The binder, a nanobody, covered a helical surface of a DNA-binding protein from Gammaproteobacteria, where acidic side chains lay beside tyrosines and small residues that left room for nonpolar packing. All structures and outcomes here were computed predictions, and none was measured in a lab.

Target sequence: MSIDQISLPKGVGPHAAKLLDAITGASTYEELNRAGGKAEGFVLGLESAKAIKSQIAESLYVAYDDAASNRAGELKG

Starting nanobody: DVQLVESGGGLVQPGGSLRLSCAASGFTLSSLSMGWFRQAPGKEREFIGAIRKNSDSAYYAVSEKGRFTISRDNSKNTLYLQMNSLRPEDTAVYYCAAVNSPLLIPVPGFYDYWGQGTLVTVSS

Predicted complex (target, then binder):
């Protein structure tokens, strides 16, 4: 799932995309773990502040999970 | 204290099926994201898939698409891995892991709690 397909509040999209870029660009497993933590904090913050619903939060988590899985595979090989 | 104990490993023929269990104690199963890794001889731990905390949805590594199913039974506080169409290359020690995060980062260092593993051997 692409982040572009997720309905997000105004101004949130660029930040969500920036966090995705950090995951896809991580050069080590440590960087990947750290980038994942930042993405987690972002989505949790949005959901806790009621800026997004749980359904949207799950979509973001899936998008970040997909990117992290792909990047981990690239770093392995 | 969080404890995870895997069971159900054993010897199985190629093409066979096996169901692994991960009994959890010290927490309610849905309060943590939980998943499965495996480690074949001479290789690093490999992510299989996980179930997100407070959710019924499971996420799987692309390489395991369609053969493995992760589920949980909250009444037994137990996570399951159903493995079908097993192949010799599935031979590994299978680990249950957990983390207090809704993300399912497929890196072993992301997960805080681990079981001791259960051996699955796929061979004639």
């Amino acid at each position: 799932m692409s982040i572009d397909q997720i309905s997000l509040p105004k101004g949130v999209g660029p930040h969500a995309a920036k966090l995705l870029d950090a995951i896809t660009g991580a050069s080590t497993y440590e960087e990947l773990n750290r980038a994942g933590g930042k993405a987690e904090g972002f989505v949790l913050g949005l959901e806790s502040a009621k800026a997004i619903k749980s359904q949207i939060a799950e979509s973001l988590y899936v998008a970040y999970d997909d990117a992290a899985s792909n990047r981990a595979g690239e770093l392995k090989g | 204290d969080v404890q995870l104990v895997e069971s159900g490993g054993g010897l199985v023929q190629p093409g066979g099926s096996l169901r692994l269990s991960c009994a959890a104690s010290g927490f309610t199963l849905s309060s943590l994201s939980m998943g499965w890794f495996r480690q074949a001889p001479g290789k690093e731990r490999e992510f299989i898939g996980a179930i997100r905390k407070n959710s019924d949805s499971a996420y799987y590594a692309v390489s395991e698409k369609g053969r493995f199913t992760i589920s949980r039974d909250n009444s037994k506080n137990t996570l399951y891995l159903q493995m079908n169409s097993l192949r010799p290359e599935d031979t590994a020690v299978y680990y249950c892991a957990a983390v207090n995060s809704p993300l399912l980062i497929p890196v072993p260092g992301f997960y805080d709690y681990w079981g001791q593993g259960t051996l699955v051997t796929v061979s004639s």

Numbering runs sequentially along each chain, without an antibody scheme. At the start, the binder's CDR2 loop met target Asp65 and Asp66, while its largely hydrophobic CDR3 lay across target residues including Tyr29, Gly36, Glu40 and Tyr61. Each candidate was built on the current lead, the best design up to that point, and compared with it.

## Candidate 1: I105Y

Introduced into the binder, I105Y lowered the predicted affinity. Ile105 in CDR3 had rested against target Gly36, and with tyrosine the binder could not be placed with confidence. A glycine lets a neighbor approach the helix closely, so there may have been too little room for a ring.

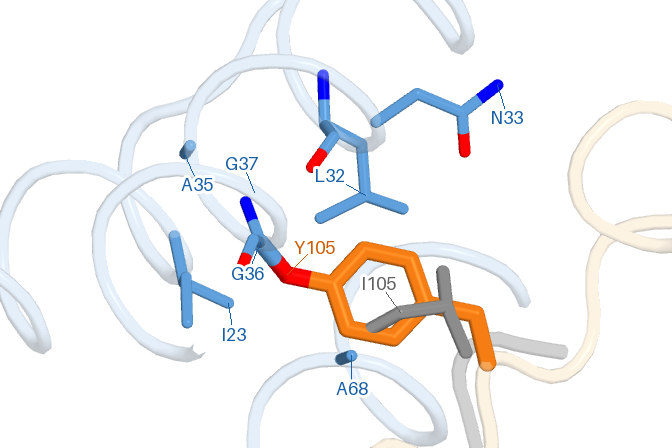
I105Y is shown with the old side chain in gray, the new one in orange and target residues, including Leu32, Asn33 and Gly36, in blue. The close-ups each come from a single predicted structure, whose polar contacts are dashed; a bond that most other predictions lack is treated as absent in the text.

## Candidate 2: R52W

The R52W change hurt predicted binding. Arg52 in CDR2 had formed a salt bridge with target Asp65, and no reliable complex emerged after the swap. Tryptophan both removed the positive charge and added rigid bulk, either of which could have been responsible.

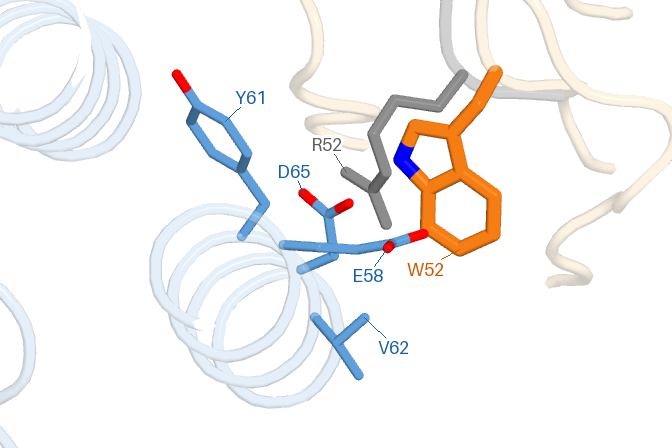
R52W is shown beside target Glu58, Tyr61, Val62 and Asp65.

## Candidate 3: S57K and L103R

S57K with L103R was predicted to render the binder less potent than the current lead. Binder Ser57 had no lasting contact, whereas Leu103 had nestled among target Gly36, Ala39, Glu40 and Tyr61. The new binding mode was uncertain. Burying a charge at 103 was a plausible cost, although the mutations were not separated.

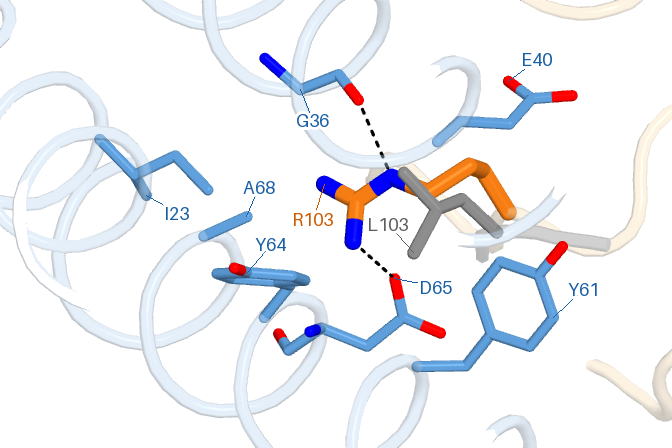
L103R is shown among target Gly36, Glu40, Tyr61 and Tyr64.

## Candidate 4: Y59N and L104D

Within the binding region, Y59N and L104D disfavored modelled binding. Binder Tyr59 had hydrogen-bonded to target Asp66 and the Asp65 backbone, while Leu104 lay against Asp65 and bonded to it through its own backbone. The variant found no convincing placement. Aspartate may have been repelled by this acidic patch, and asparagine may have lacked tyrosine's reach.

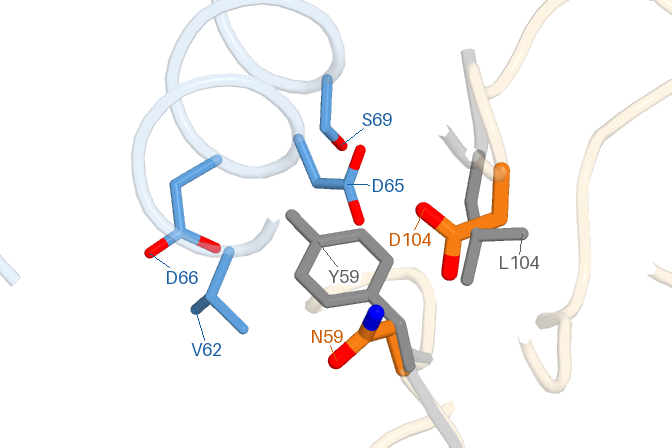
Y59N and L104D are laid onto the earlier design's pose, near target Asp65, Asp66 and Ser69.

## Candidate 5: L103I, L104I, P106A and V107A

With L103I, L104I, P106A and V107A made together, binding was expected to suffer. Alongside the CDR3 leucines, binder Pro106 had covered target Ala68 and Ser69, and Val107 had touched target Tyr29 and Leu32. The alanines may have removed useful nonpolar surface, but the structure was too uncertain to say.

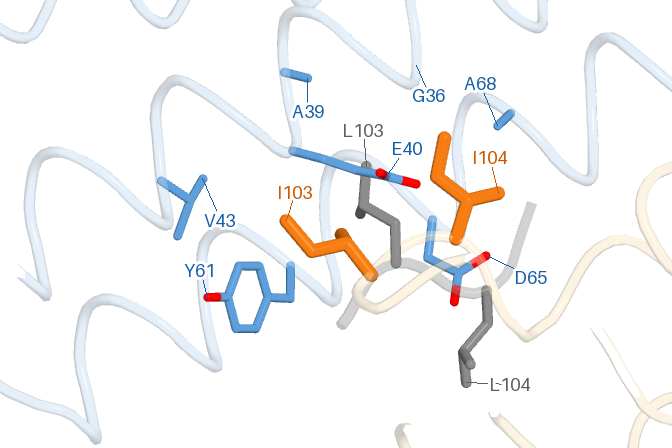
L103I and L104I are shown with target Gly36, Glu40, Tyr61 and Asp65.

## Candidate 6: N100R and S101Y

Introducing N100R and S101Y gave a weaker computed affinity. In CDR3, Asn100 had only grazed target Glu40, while Ser101 hydrogen-bonded to it. No dependable arrangement was found for the variant. Arginine near a glutamate looks attractive, but the larger side chains may have crowded the loop.

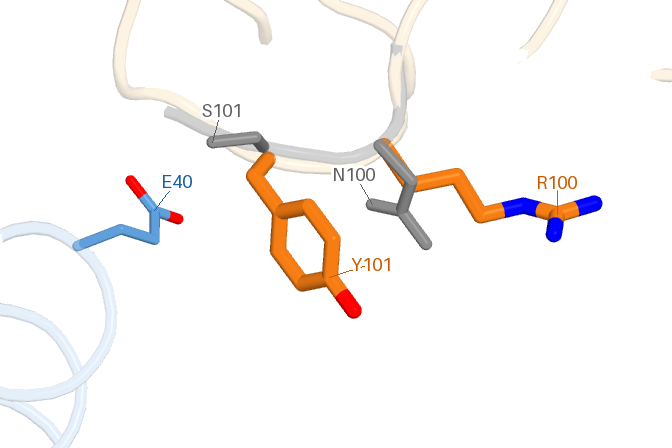
S101Y and N100R are shown near target Glu40.

## Candidate 7: R52K, S101G, L103V and P106A

The combination of R52K, S101G, L103V and P106A hurt predicted binding. It shortened the binder side chains that had paired with target Asp65, bonded to Glu40 and leaned on Tyr61 and Ala68. The binder's position became uncertain, so no single mutation could be blamed, and the starting design remained the current lead.

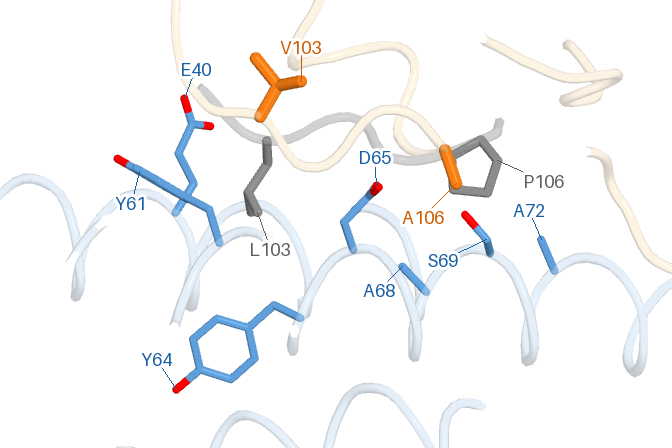
L103V and P106A are shown with target Glu40, Tyr61, Ala68 and Ser69.

## Candidate 8: S101K and F110A

S101K with F110A left the binder about as potent as the current lead in the prediction. Binder Lys101 lay against target Glu40 in place of serine's hydrogen bond, and Ala110 only brushed target Asn33, where phenylalanine had packed. Meanwhile, binder Arg52 gained a salt bridge to target Glu58, and the Leu103 backbone bonded to Glu40. Gains may have offset losses, and neither mutation was kept.

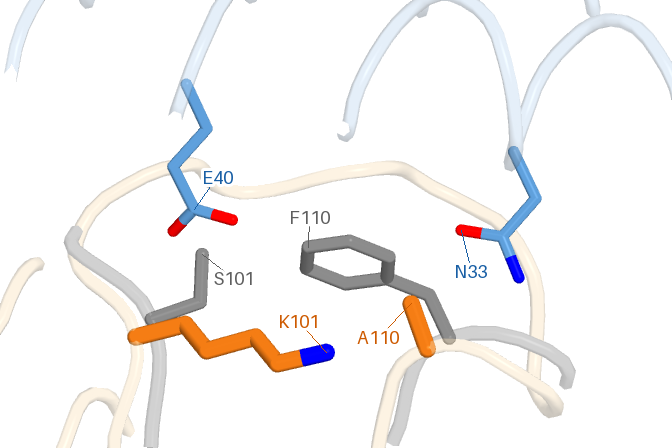
S101K and F110A are shown with target Glu40 and Asn33.

## Candidate 9: L103M and V107I

Within CDR3, L103M and V107I favored modelled binding. Met103 kept leucine's contacts with target Gly36, Glu40 and Tyr61, gave up Ala39 and reached Tyr64. Binder Ile107 touched target Tyr29 but no longer Leu32. The longer, flexible methionine may have fitted better between the helices, though its share was not isolated. Both mutations were carried forward.

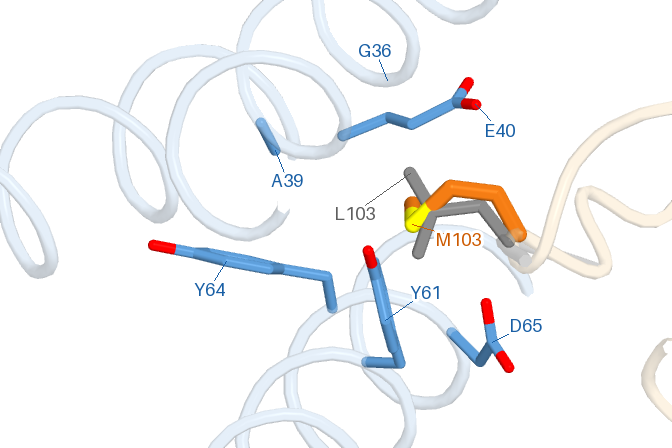
L103M is shown among target Gly36, Glu40, Tyr61 and Tyr64.

## Candidate 10: S55G, A58T, Y59K and L104I

With S55G, A58T, Y59K and L104I in place, binding was expected to improve. Binder Lys59 kept tyrosine's hydrogen bond to the target Asp65 backbone, formed salt bridges with Asp65 and Asp66, and bonded to Ser69. This charge match was a plausible source of the gain, since neither Gly55 nor Thr58 in CDR2 made steady contact.

Binder Ile104 retained the backbone bond to Asp65 but lost leucine's packing. Elsewhere in CDR3, Met103 reached target Asp65 and the Gly109 backbone bonded to target Asn33, while Phe110 left Asn33 and Pro106 left target Ala68. All four mutations entered the current lead.

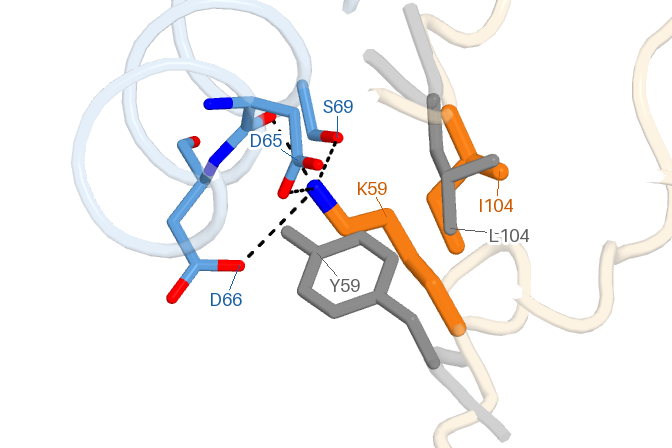
Y59K and L104I are shown with target Asp65, Asp66 and Ser69.

## Candidate 11: R52Y and I104K

Introduced together, R52Y and I104K sharply reduced the predicted affinity. Both binder positions had held target Asp65, Arg52 by a salt bridge and Ile104 through its backbone, and no trustworthy complex remained. As with tryptophan earlier, losing the arginine may have mattered, and a lysine at 104 did not rescue the design.

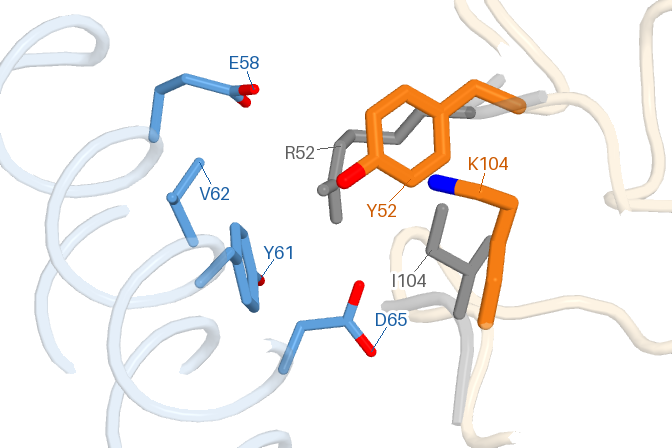
R52Y and I104K are shown near target Glu58, Tyr61 and Asp65.

## Candidate 12: M103R

The M103R change badly hurt predicted binding. Binder Arg103 formed a salt bridge with target Glu40 and a hydrogen bond to Asn33, but abandoned methionine's packing against Tyr61, Tyr64 and Asp65. Binder Lys59 also lost its bonds to target Asp65 and Ser69. The new charge pair apparently could not replace a nonpolar side chain seated by the aromatic rings.

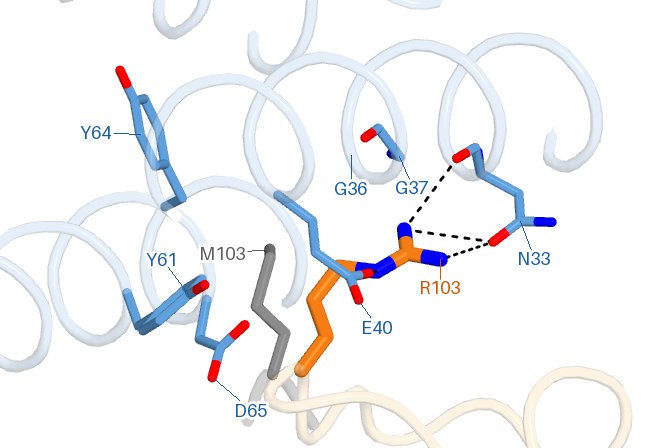
M103R is shown with target Asn33, Glu40, Tyr61 and Tyr64.

## Candidate 13: T58A, K59Y, M103L and I104L

The reversions T58A, K59Y, M103L and I104L were predicted to render the binder far less potent. Binder Tyr59 hydrogen-bonded to target Asp66 but could not supply lysine's salt bridges, and Leu103 fell short of target Tyr64. Binder Leu104 regained packing on Asp65, Ala58 made no steady contact, and Ile107 and Gly109 lost touch with target Asn33. The result suggested that Lys59, Met103 or both had been valuable.

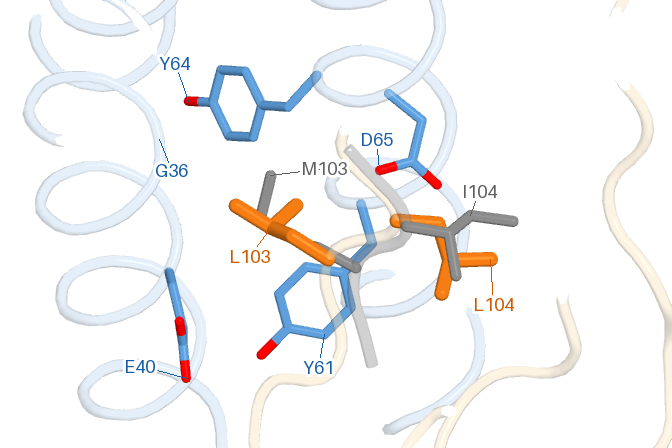
M103L and I104L are shown with target Glu40, Tyr61, Tyr64 and Asp65.

## Candidate 14: S101G, P102T, I104Y and G109E

Within CDR3, S101G, P102T, I104Y and G109E strongly disfavored modelled binding. The old residues had contacted target Glu40, Tyr61, Asp65 and Asn33, respectively, and the new ones could not be positioned reliably. Exchanging glycines and a proline may have altered the loop's shape, but the cause stayed unresolved.

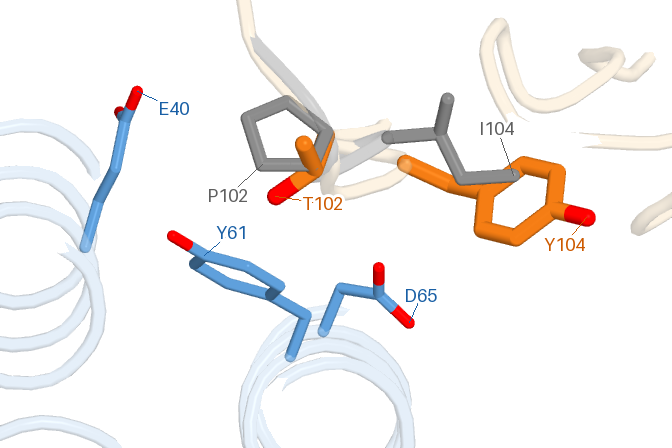
P102T and I104Y are laid onto the earlier design's pose, beside target Glu40, Tyr61 and Asp65.

## Candidate 15: S101K and G109L

With S101K and G109L made, binding was expected to weaken. Both traded a hydrogen bond for packing: binder Lys101 lay on target Glu40, and Leu109 touched target Glu30 and Asn33 without glycine's backbone bond. Binder Lys59 also lost its bonds to target Asp65 and Ser69. S101K had been tolerated in another combination, which cast some suspicion on G109L without isolating it.

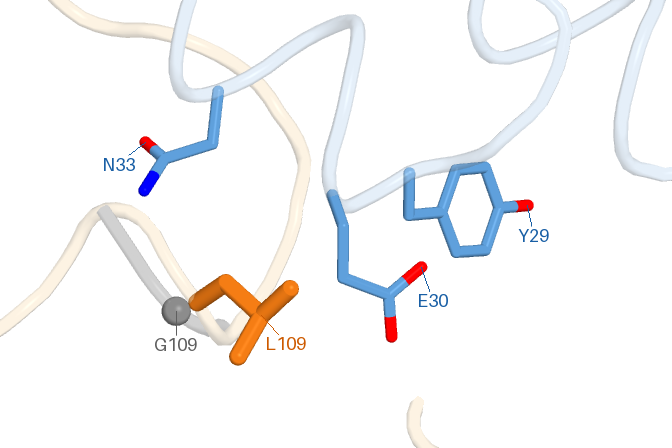
G109L is shown near target Tyr29, Glu30 and Asn33.

## Candidate 16: G55S and P102H

Introduced into the current lead, G55S and P102H raised the computed affinity. The restored Ser55 in CDR2 hydrogen-bonded to target Glu58. Binder Pro102 had simply rested on target Tyr61, whereas His102 packed against and hydrogen-bonded to both Tyr61 and Glu40, also engaging Glu40 through its backbone. Histidine offers a polar ring and the backbone NH that proline lacks, which may have helped.

Binder Arg52 and Phe110 gained packing on target Tyr61 and Asn33, respectively. Lys59 lost its bonds to target Asp65 and Ser69 here too, so those appeared dispensable. Both mutations were kept.

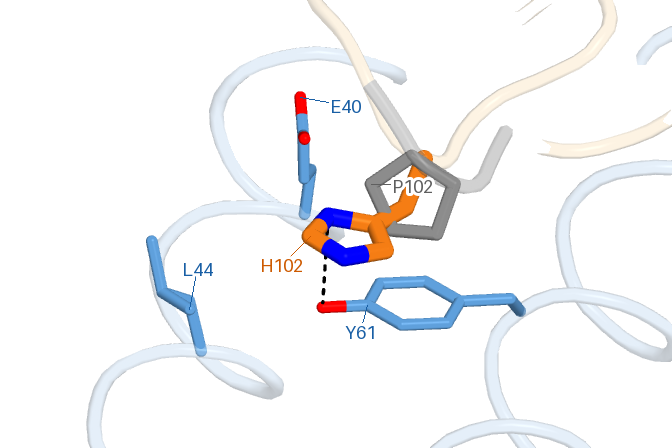
P102H is shown with target Glu40, Leu44 and Tyr61.

## Candidate 17: I104L

The I104L change helped predicted binding and was kept. Binder Leu104 preserved the backbone hydrogen bond to target Asp65 and packed against it again, while binder Ser57 gained contact with target Glu58. Leucine branches farther from the backbone than isoleucine, which may have suited this close approach. The earlier L104I had therefore possibly been a passenger among more useful mutations.

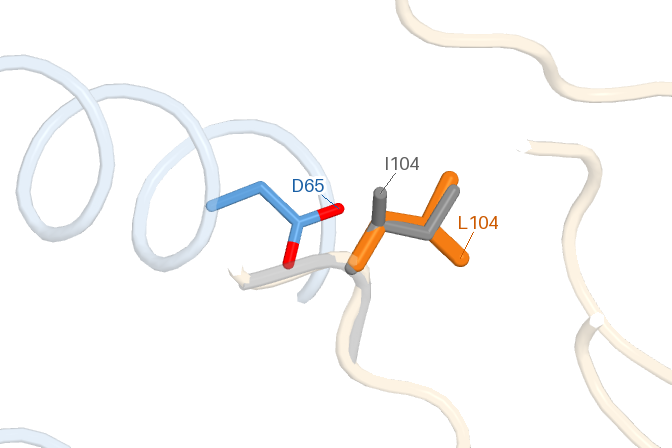
I104L is shown beside target Asp65.

## The final design

Candidate 17 was the best overall, with predicted binding far better than at the start. Its net mutations were A58T, Y59K, P102H, L103M and V107I.

Final sequence: DVQLVESGGGLVQPGGSLRLSCAASGFTLSSLSMGWFRQAPGKEREFIGAIRKNSDSTKYAVSEKGRFTISRDNSKNTLYLQMNSLRPEDTAVYYCAAVNSHMLIPIPGFYDYWGQGTLVTVSS

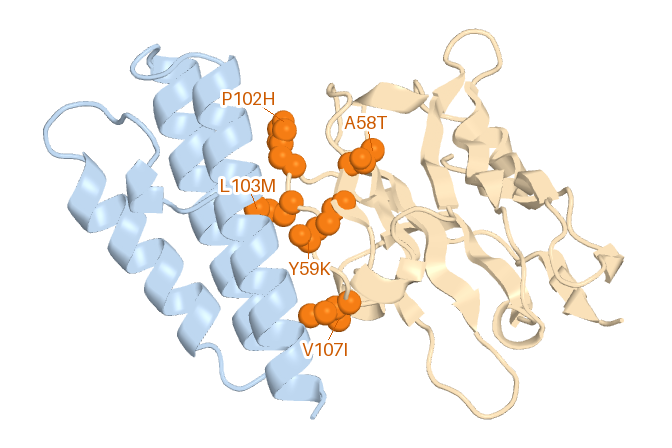
The whole final complex is shown with the target in pale blue, the binder in pale orange and side chains that differ from the start as orange spheres.

On the target's acidic patch, the predictions favored positive and small polar side chains in CDR2. Arg52 paired with target Asp65, Lys59 paired with Asp66 and bonded to Ser69, and the serines at binder positions 55 and 57 hydrogen-bonded to target Glu58.

In CDR3, they favored hydrogen-bonding partners for target Glu40, namely Ser101 and His102, followed by a nonpolar stretch. Flexible Met103 lay against target Gly36, Glu40 and Tyr64, and Leu104, preferred over isoleucine in a direct comparison, held target Asp65. Binder Ile105 and Pro106 covered target Ala68 and Ser69, Ile107 met target Tyr29, Leu32 and Ala72, and Phe110 rested on target Asn33.

The clearest things to avoid, each tested alone, were tryptophan at binder position 52, arginine at 103 and tyrosine at 105. Combinations that put a charge at 104 or trimmed several CDR3 side chains around 103 and 106 also fared poorly. Acidic as this surface was, the predictions favored positive charge at particular CDR2 sites, with the middle of CDR3 kept nonpolar.